Client: Which surface of the target, a bacterial thioesterase, does this nanobody cover?

Consultant: The site of interest spans exposed strands, nearby loops and a short stretch of helix. All structures and binding effects here are computed estimates that still need experimental confirmation.

Client: The target sequence is: MFNSKVTIKSLNKLRNNMVGHVGIEFLEVSEGFIKASMPVDERTTQPFGLLHGGASVVLAETLCSVGALLHIDQEDQVAVGQEINANHIKSVKNGLVYGEAKAIHMGKKTHVWETRIVDEENQLICISRMTVAIITKKK

The starting nanobody, numbered sequentially rather than by an antibody scheme, is: QVQLVESGGGLVQPRGSLRLSCAASGFTFILDGMSWYRQAPGKEREMVSTISRSGSYTNYSDSVKGRFTISRDNAKNTVYLHMNSLKPEDTAVYYCNAGYRRDRPWGQGTQVTVSS

Folding the sequences together gives this model.
């Protein structure tokens, strides 16, 4: 089911929106796996200069939504975010963070994806889980 | 295995300039985001500058902003740190690293010494 024709170059063209505004850059994609980086700067920090927890959730949401989209029949189906949760473990004040999303379950009606986000020293800063609804398109 | 080798350090007068290089050796694809760090004697290693894989995003610590410029040449798998207006406080061993992977240990670094 995975669309193996997708490239990192093609994914990074889909950033004329929030994904590009916060600086997300896709780095790897394979079956059940997708990785990206996000900067920690004025676009993604909260008022005291630390990475905004919501920015981490944007990264996780993006990875899981794109990951699910690449594993469905896009002619007949859409992937829609249903629920996301996150636990913020450590603060970060600069540099890049890296998110890796892995599919935990890819069913006919739902996907469950888990994202781990780390800093440049590989310290866990956020763990997130997302449920994606897979919906048949109406004609 | 990918190894990162720093070079370009040396002894320089205050207000001088240097260009540091960080070259990848071994067979691998274009490296992810890269950062320059520095460590002065008796101090903790600190981040100096970061660049994303494409080069579209850069960041600098407050102490070097406006004086240092990070860049990369992905065809050569090389990252640069252009240092201008150098100060004695910039004296340190400079390291580059892709940081997030345990299998990429720190290199030997390159010594930058700015005379007082």
């Amino acid at each position: 089911m995975f669309n193996s024709k997708v490239t990192i170059k093609s994914l990074n063209k889909l950033r004329n929106n929030m994904v590009g505004h916060v600086g997300i850059e896709f780095l790897e994609v394979s079956e059940g796996f997708i990785k990206a980086s996000m900067p920690v700067d004025e676009r993604t920090t909260q008022p005291f200069g630390l990475l905004h927890g919501g920015a981490s959730v944007v990264l996780a949401e993006t990875l899981c939504s794109v990951g699910a989209l690449l594993h469905i029949d896009q002619e007949d189906q859409v992937a829609v975010g249903q629920e996301i949760n996150a636990n913020h473990i450590k603060s970060v004040k600069n540099g890049l963070v890296y998110g890796e999303a892995k599919a935990i379950h890819m069913g006919k009606k739902t996907h469950v994806w888990e994202t781990r986000i780390v800093d440049e020293e590989n310290q866990l800063i956020c763990i997130s889980r997302m449920t994606v609804a897979i919906i048949t398109k109406k004609k | 295995q990918v190894q990162l080798v720093e070079s370009g350090g040396g002894l320089v007068q205050p207000r001088g300039s240097l260009r540091l290089s960080c070259a990848a050796s071994g067979f691998t694809f274009i490296l992810d985001g890269m950062s320059w760090y520095r460590q002065a004697p008796g101090k903790e290693r600190e981040m100096v500058s970061t660049i994303s894989r494409s080069g579209s995003y850069t960041n600098y610590s407050d102490s070097v902003k406006g004086r240092f410029t990070i860049s990369r040449d992905n065809a050569k798998n090389t990252v640069y740190l252009h240092m201008n207006s150098l100060k004695p406080e910039d004296t340190a061993v400079y390291y580059c690293n892709a940081g997030y992977r345990r299998d990429r240990p720190w290199g030997q670094g390159t010594q930058v010494t700015v005379s007082s």

Imagine it with Ser54Met in CDR2 and Gly99Arg in CDR3. How would affinity compare?

Consultant: We compare each candidate with the template, the best design so far. The starting nanobody has no reliable pose, so neither residue has a known partner. Predicted affinity is lower, and the candidate is equally hard to place, leaving no contacts to explain why.

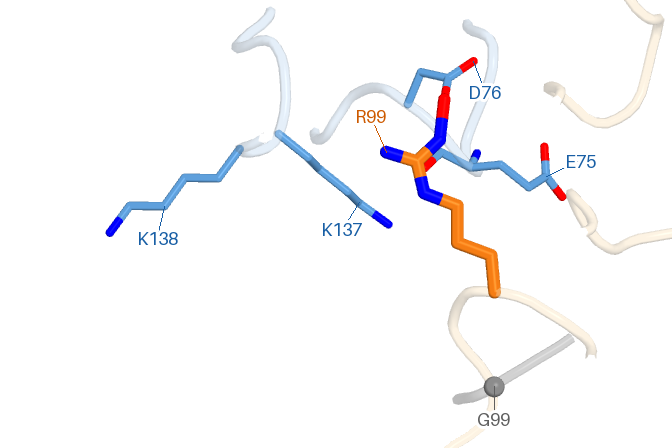
Gly99Arg near target Glu75, Asp76, Lys137 and Lys138, with old side chains gray, new ones orange and target residues blue. Dashes in these pictures mark polar contacts in a single prediction; only those that persist from model to model count as bonds in the text.

Client: Do Asp32Trp and Gly33Ala, in CDR1, make a weaker or stronger partner?

Consultant: Neither original residue has established contacts. Weaker, the predictions suggest. Again no dependable pose emerges, so the cause is unclear.

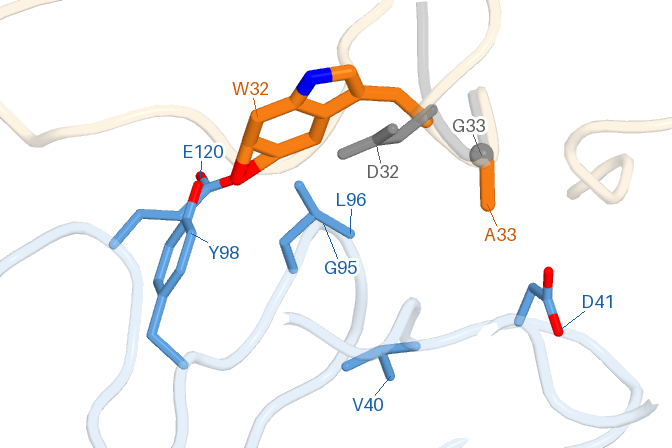
Asp32Trp and Gly33Ala with target Leu96, Tyr98 and Glu120.

Client: What do Gly33Ala and Arg53Leu do to binding?

Consultant: These positions, in CDR1 and CDR2, also lack known partners. Predicted binding strengthens greatly, and a defined pose appears. Ala33 rests against target Tyr98, while Leu53 meets target Leu27 and hydrogen-bonds through its backbone to target Glu25. Nonpolar side chains plausibly suit these nonpolar neighbors, though neither edit is tested alone. Both enter the template.

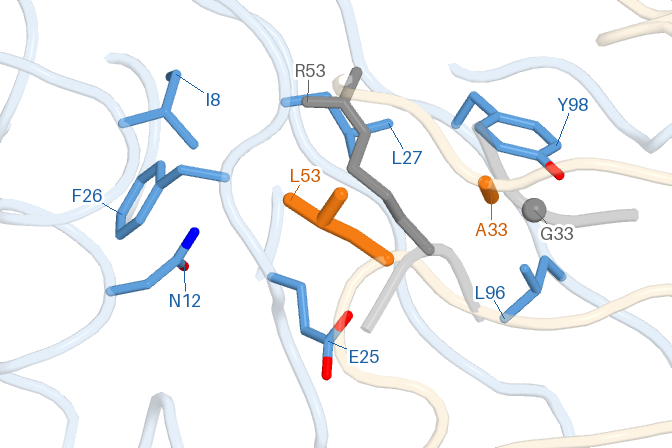
Arg53Leu and Gly33Ala with target Glu25, Leu27 and Tyr98.

Client: With Leu31Pro, Asp32Trp and Ser54Met, would binding suffer?

Consultant: Leu31 and Asp32 graze target Leu27, Asp32 also brushes target Lys35, and Ser54 bonds to target Glu25 through backbone and side chain. Yes, predicted binding suffers badly, and the pose is lost. Proline could distort CDR1, or tryptophan could crowd it.

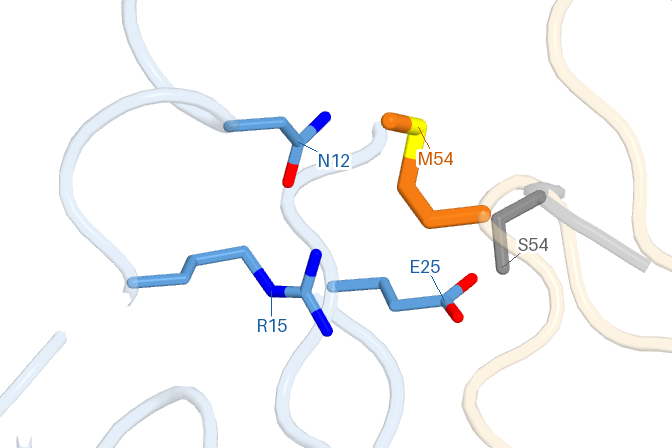
Ser54Met with target Asn12, Arg15 and Glu25.

Client: I only have budget for improvements. Does Asp32Trp with Ser54Met qualify?

Consultant: These replace the same light CDR1 contacts and bonds to target Glu25. It doesn't; predicted binding falls sharply, with no settled pose. So the proline isn't needed for the loss.

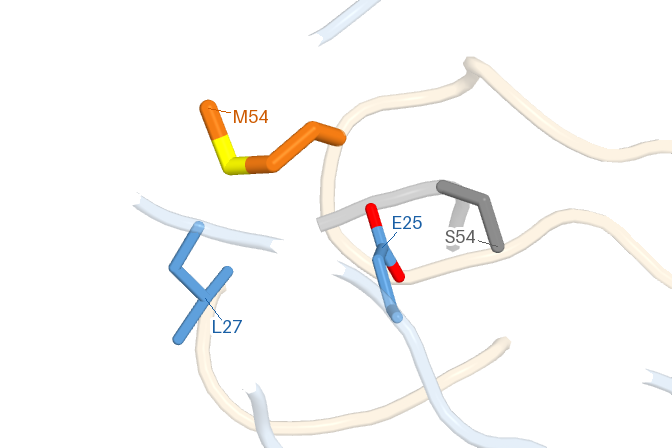
Ser54Met with target Glu25 and Leu27.

Client: Imagine Ser52Ile, Ser56Val and Tyr100Ala. How would affinity compare?

Consultant: In CDR2, Ser52 skims target Glu25 and Leu96, and Ser56 hydrogen-bonds to that glutamate. In CDR3, Tyr100 bonds to target Lys35 and leans on target Tyr98 and Glu120. Predicted affinity is much lower, and docking becomes uncertain. Removing three hydroxyls and an aromatic ring probably strips too much from both loops.

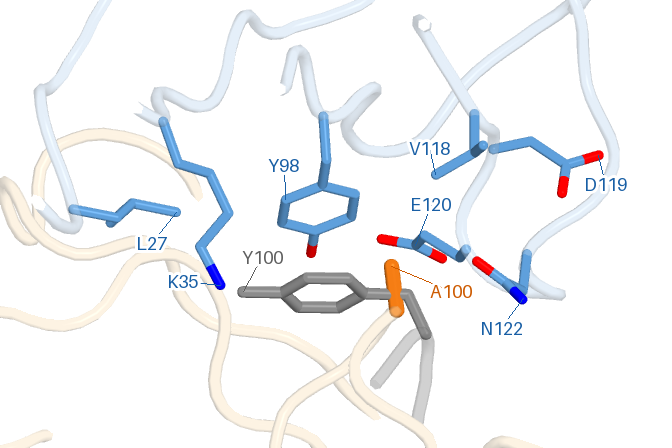
Tyr100Ala with target Lys35, Tyr98 and Glu120.

Client: Is the candidate with Asp32Trp and Gly99Arg weaker or stronger?

Consultant: Asp32 lies lightly against target Leu27 and Lys35, and Gly99 just reaches target Glu120. Much weaker, by prediction, with no stable placement. Every candidate carrying Trp32 has lost ground, which suggests its bulk fits poorly, although it never appears alone.

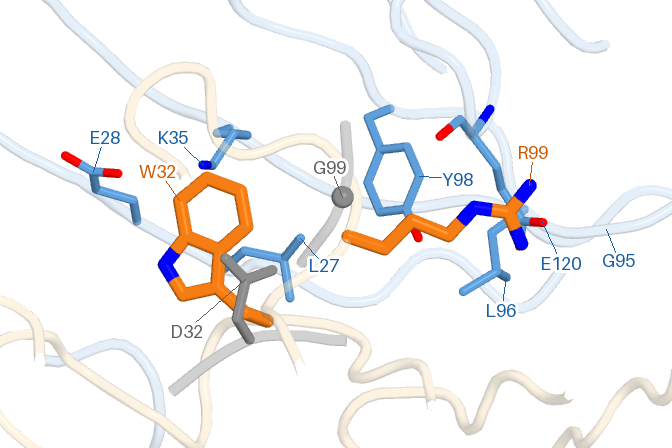
Gly99Arg and Asp32Trp with target Leu27, Lys35, Tyr98 and Glu120.

Client: What do Phe29Gly, Ser54Met and Gly99Arg do together?

Consultant: Phe29, in CDR1, has no lasting contact, Ser54 bonds to target Glu25, and Gly99 is at the fringe of target Glu120. They strengthen predicted binding, and the pose shifts. Met54 keeps the backbone bond and lies against target Asn12, Arg15 and Glu25. Arg99 rests on target Tyr98 and hydrogen-bonds to target Asn122 and the backbone of target Glu120. Gly29 makes no steady contact.

Elsewhere, Ile30 and Asp32 settle against target Leu27, and Ser52 bonds to target Glu25. Ala33 eases off target Tyr98, and the binder's Thr50 leaves target Leu96 and Glu120. The longer side chains probably help by reaching more surface, but their earlier losses suggest that context matters. All three edits join the template.

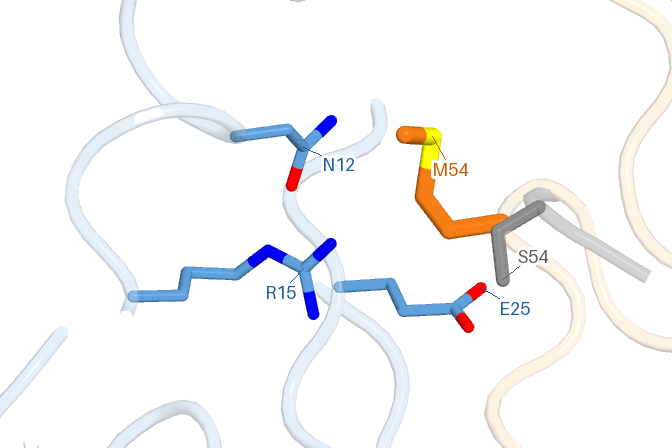
Ser54Met with target Asn12, Arg15 and Glu25.

Client: Would binding suffer with Ile30Val, Ser52Ile and Arg99Met?

Consultant: Ile30 touches target Leu27, Ser52 bonds to target Glu25, and Arg99 engages target Tyr98, Glu120 and Asn122. Yes, the predicted loss is severe, and no clear pose remains. Isoleucine and methionine cannot reproduce those side-chain hydrogen bonds, a likely contributor.

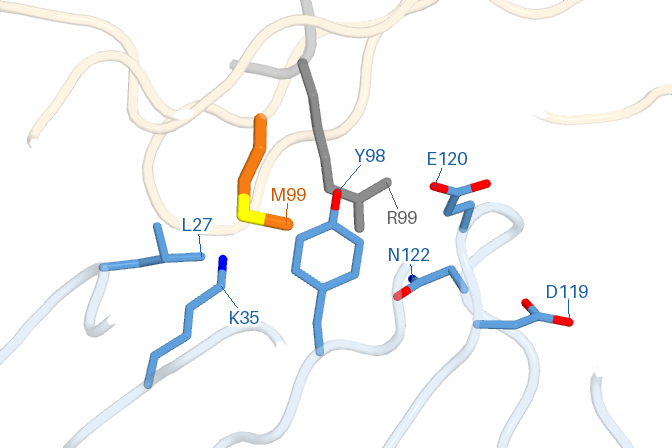
Arg99Met with target Tyr98, Glu120 and Asn122.

Client: Does Ser52His with Arg99Lys earn a place in my budget?

Consultant: Ser52 again holds target Glu25, and Arg99 bonds to target Glu120 and Asn122. It doesn't; predicted binding drops steeply, without a trustworthy pose. Lysine keeps the charge but lacks arginine's flat, branched bonding group, and histidine may be too large. Either could be responsible.

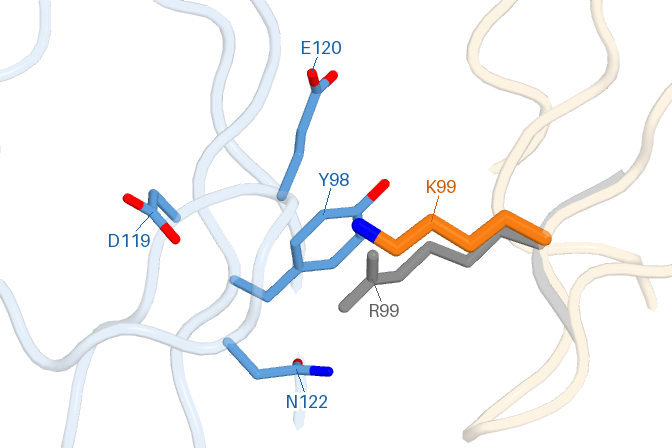
Arg99Lys with target Tyr98, Glu120 and Asn122.

Client: Picture Ile30Leu, Ala33Asp and Arg99Leu. Where would affinity stand?

Consultant: Ile30 contacts target Leu27, Ala33 grazes target Leu96 and Tyr98, and Arg99 has its bonds beside that tyrosine. Far lower, as modelled, with the placement unresolved. Aspartate would put charge near nonpolar surface, while leucine gives up arginine's bonding group.

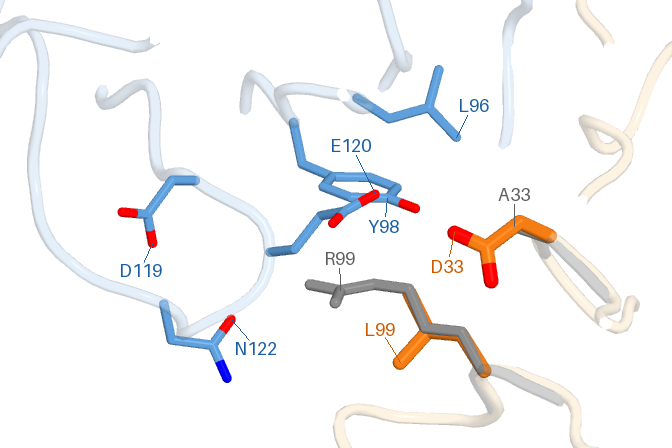
Arg99Leu and Ala33Asp with target Leu96, Tyr98 and Glu120.

Client: Do Ala33Ile and Gly55Lys give a weaker or stronger partner?

Consultant: Ala33 sits just within reach of target Leu96 and Tyr98, and the backbone of Gly55, in CDR2, bonds to target Glu25. Much weaker, the predictions indicate, and the pose dissolves. Both edits enlarge small residues, so crowding is plausible.

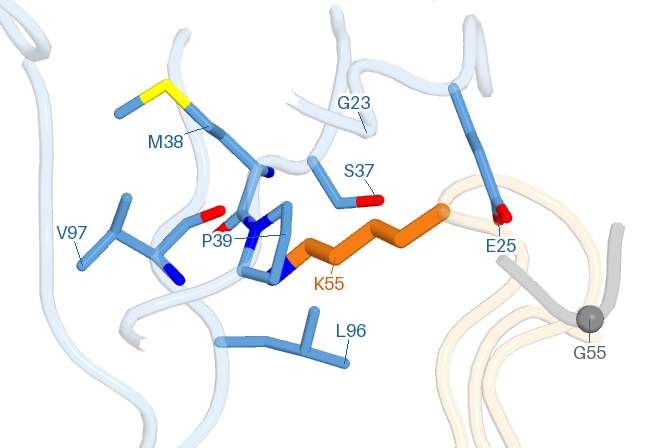
Gly55Lys with target Glu25, Pro39 and Leu96.

Client: What do Leu53Arg and Arg99Trp do?

Consultant: Leu53 touches target Leu27 and bonds to target Glu25; Arg99 links target Tyr98, Glu120 and Asn122. They greatly weaken predicted binding, though a pose survives. Arg53 keeps leucine's contacts and adds a bond to target Leu27's backbone. Trp99 lies against target Tyr98 and Glu120 but loses the hydrogen bonds, and Ile30 leaves target Leu27. Those losses probably outweigh the gains, which include a salt bridge from the binder's Arg101 to target Glu28.

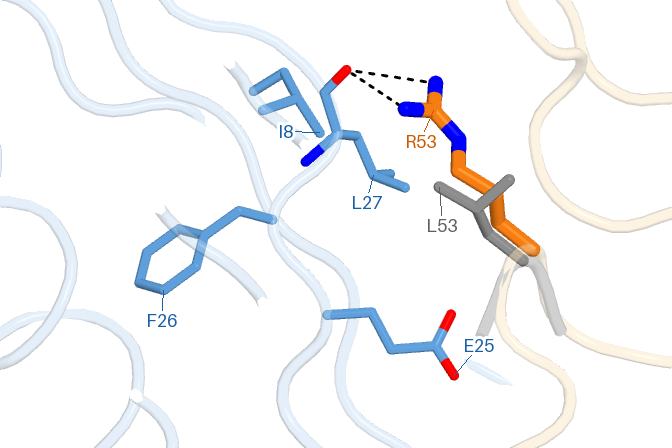
Leu53Arg with target Ile8, Glu25, Phe26 and Leu27.

Client: Would Met54Glu, Gly55Lys and Arg99Leu hurt binding?

Consultant: Met54 spans target Asn12, Arg15 and Glu25, Gly55 bonds to that glutamate, and Arg99 holds target Tyr98, Glu120 and Asn122. Yes, predicted binding suffers heavily. Glu54 and Lys55 preserve the old contacts, and salt bridges form from Glu54 to target Arg15 and from the binder's Arg102 to target Glu100. Leu99, however, keeps only target Tyr98. The missing arginine bonds are again a likely cause, though Glu54 also brings negative charge close to target Glu25.

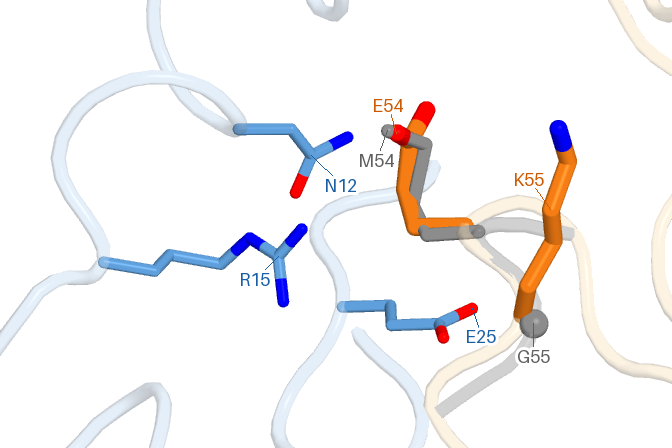
Met54Glu and Gly55Lys with target Asn12, Arg15 and Glu25.

Client: Is Leu53Ala with Ser56Ala worth funding as an improvement?

Consultant: Leu53 contacts target Leu27 and Glu25. Ser56 bonds through its side chain to target Gly23 and Glu25, and through its backbone to target Glu25 and Arg43. It isn't; predicted binding is about flat, so the template stays. Both alanines retain the backbone bonds, and Ala56 nestles against target Glu25. The Leu27 contact and serine's hydroxyl bonds disappear, with small gains and losses elsewhere. The backbone may matter more than the side chains here.

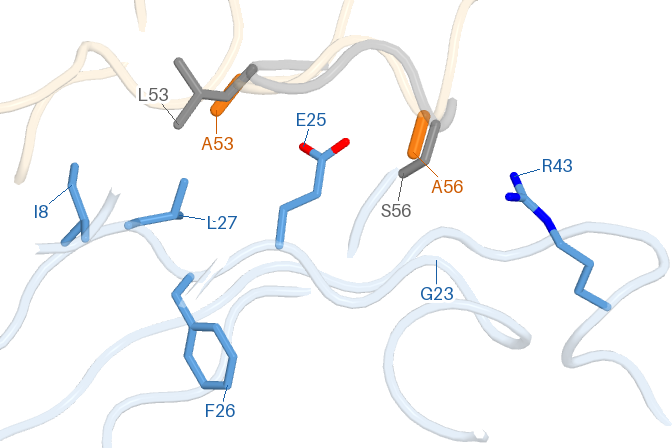
Ser56Ala and Leu53Ala with target Gly23, Glu25, Leu27 and Arg43.

Client: Suppose we make Ser52Arg, Met54Leu and Arg102Thr. How would affinity compare?

Consultant: Ser52 bonds to target Glu25, Met54 covers target Asn12, Arg15 and Glu25, and Arg102, in CDR3, brushes target Asn122. Predicted affinity is far lower, with no convincing pose. Every larger replacement for Ser52 has accompanied a lost pose, suggesting tight space, though other edits always came along.

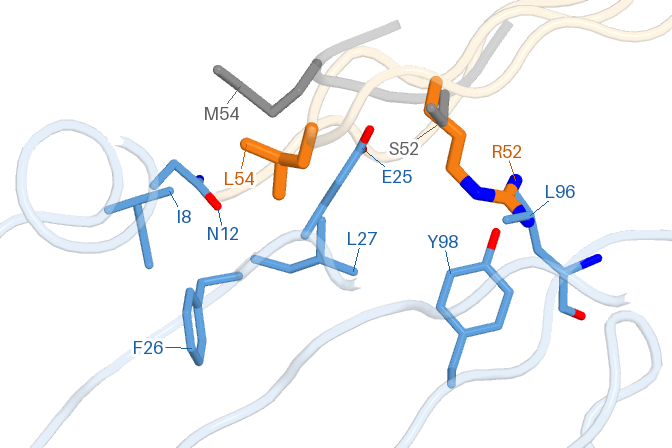
Ser52Arg and Met54Leu with target Asn12, Glu25 and Leu96.

Client: Is the candidate with Asp32Glu and Ser56Tyr weaker or stronger?

Consultant: Asp32 rests on target Leu27, and Ser56 bonds to target Gly23, Glu25 and Arg43. Stronger, according to the predictions. Glu32 keeps its contact and forms a salt bridge with target Lys35, probably thanks to its extra length. Tyr56 retains the backbone bonds and lays its ring against target Arg15 and Glu25.

Met54 leaves target Arg15 and Gly55 loses its bond to target Glu25, but Ile30 gains target Ile8, Ser52 gains target Leu96, and Tyr57 bonds to target Gly95's backbone. Either edit may drive the gain, and both are kept.

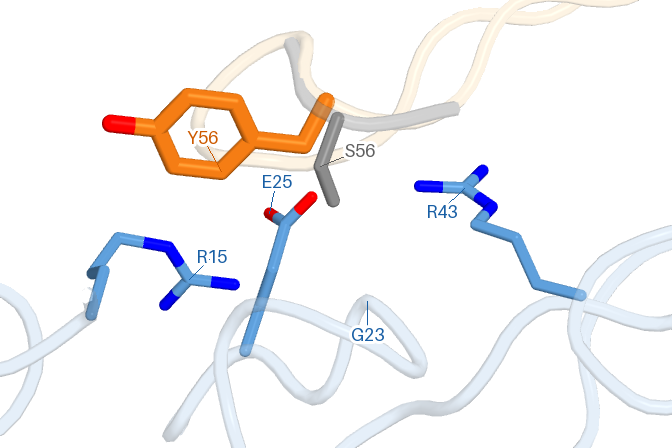
Ser56Tyr with target Arg15, Gly23, Glu25 and Arg43.

Client: Which design comes out best overall?

Consultant: That last one, with a confidently modelled interface and far better predicted binding than the start. It carries Phe29Gly, Asp32Glu, Gly33Ala, Arg53Leu, Ser54Met, Ser56Tyr and Gly99Arg.

Its sequence is: QVQLVESGGGLVQPRGSLRLSCAASGFTGILEAMSWYRQAPGKEREMVSTISLMGYYTNYSDSVKGRFTISRDNAKNTVYLHMNSLKPEDTAVYYCNARYRRDRPWGQGTQVTVSS

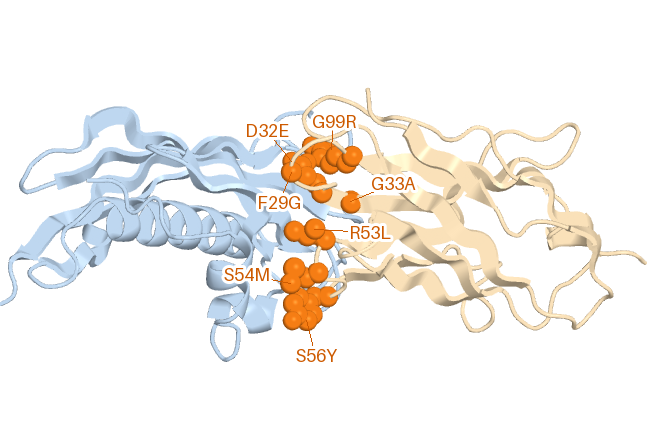
The final complex, with the target pale blue, the binder pale orange and side chains that differ from the start as orange spheres.

Client: So what does this target want from a binder?

Consultant: The predictions favor a CDR2 that surrounds target Glu25 with hydrogen bonds, from a small Ser52 and the backbone at binder positions 53, 54 and 56. Leucine or alanine can serve at 53. Met54 and Tyr56 cover target Asn12 and Arg15, while Tyr57 covers target Pro39, Gly95 and Leu96.

In CDR1, they favor nonpolar Ile30 against target Ile8 and Leu27, acidic Glu32 reaching target Lys35, and a small residue at 33. In CDR3, they favor Arg99 lying on target Tyr98 and bonding to target Glu120 and Asn122, despite the like charge of target Lys35 nearby. The binder's Arg104 also bonds to that asparagine.

They argue against tryptophan at binder position 32, bulk at 33 or 52, lysine at 55 and replacing Arg99. Since the edits all came in groups, each single-position preference remains an inference.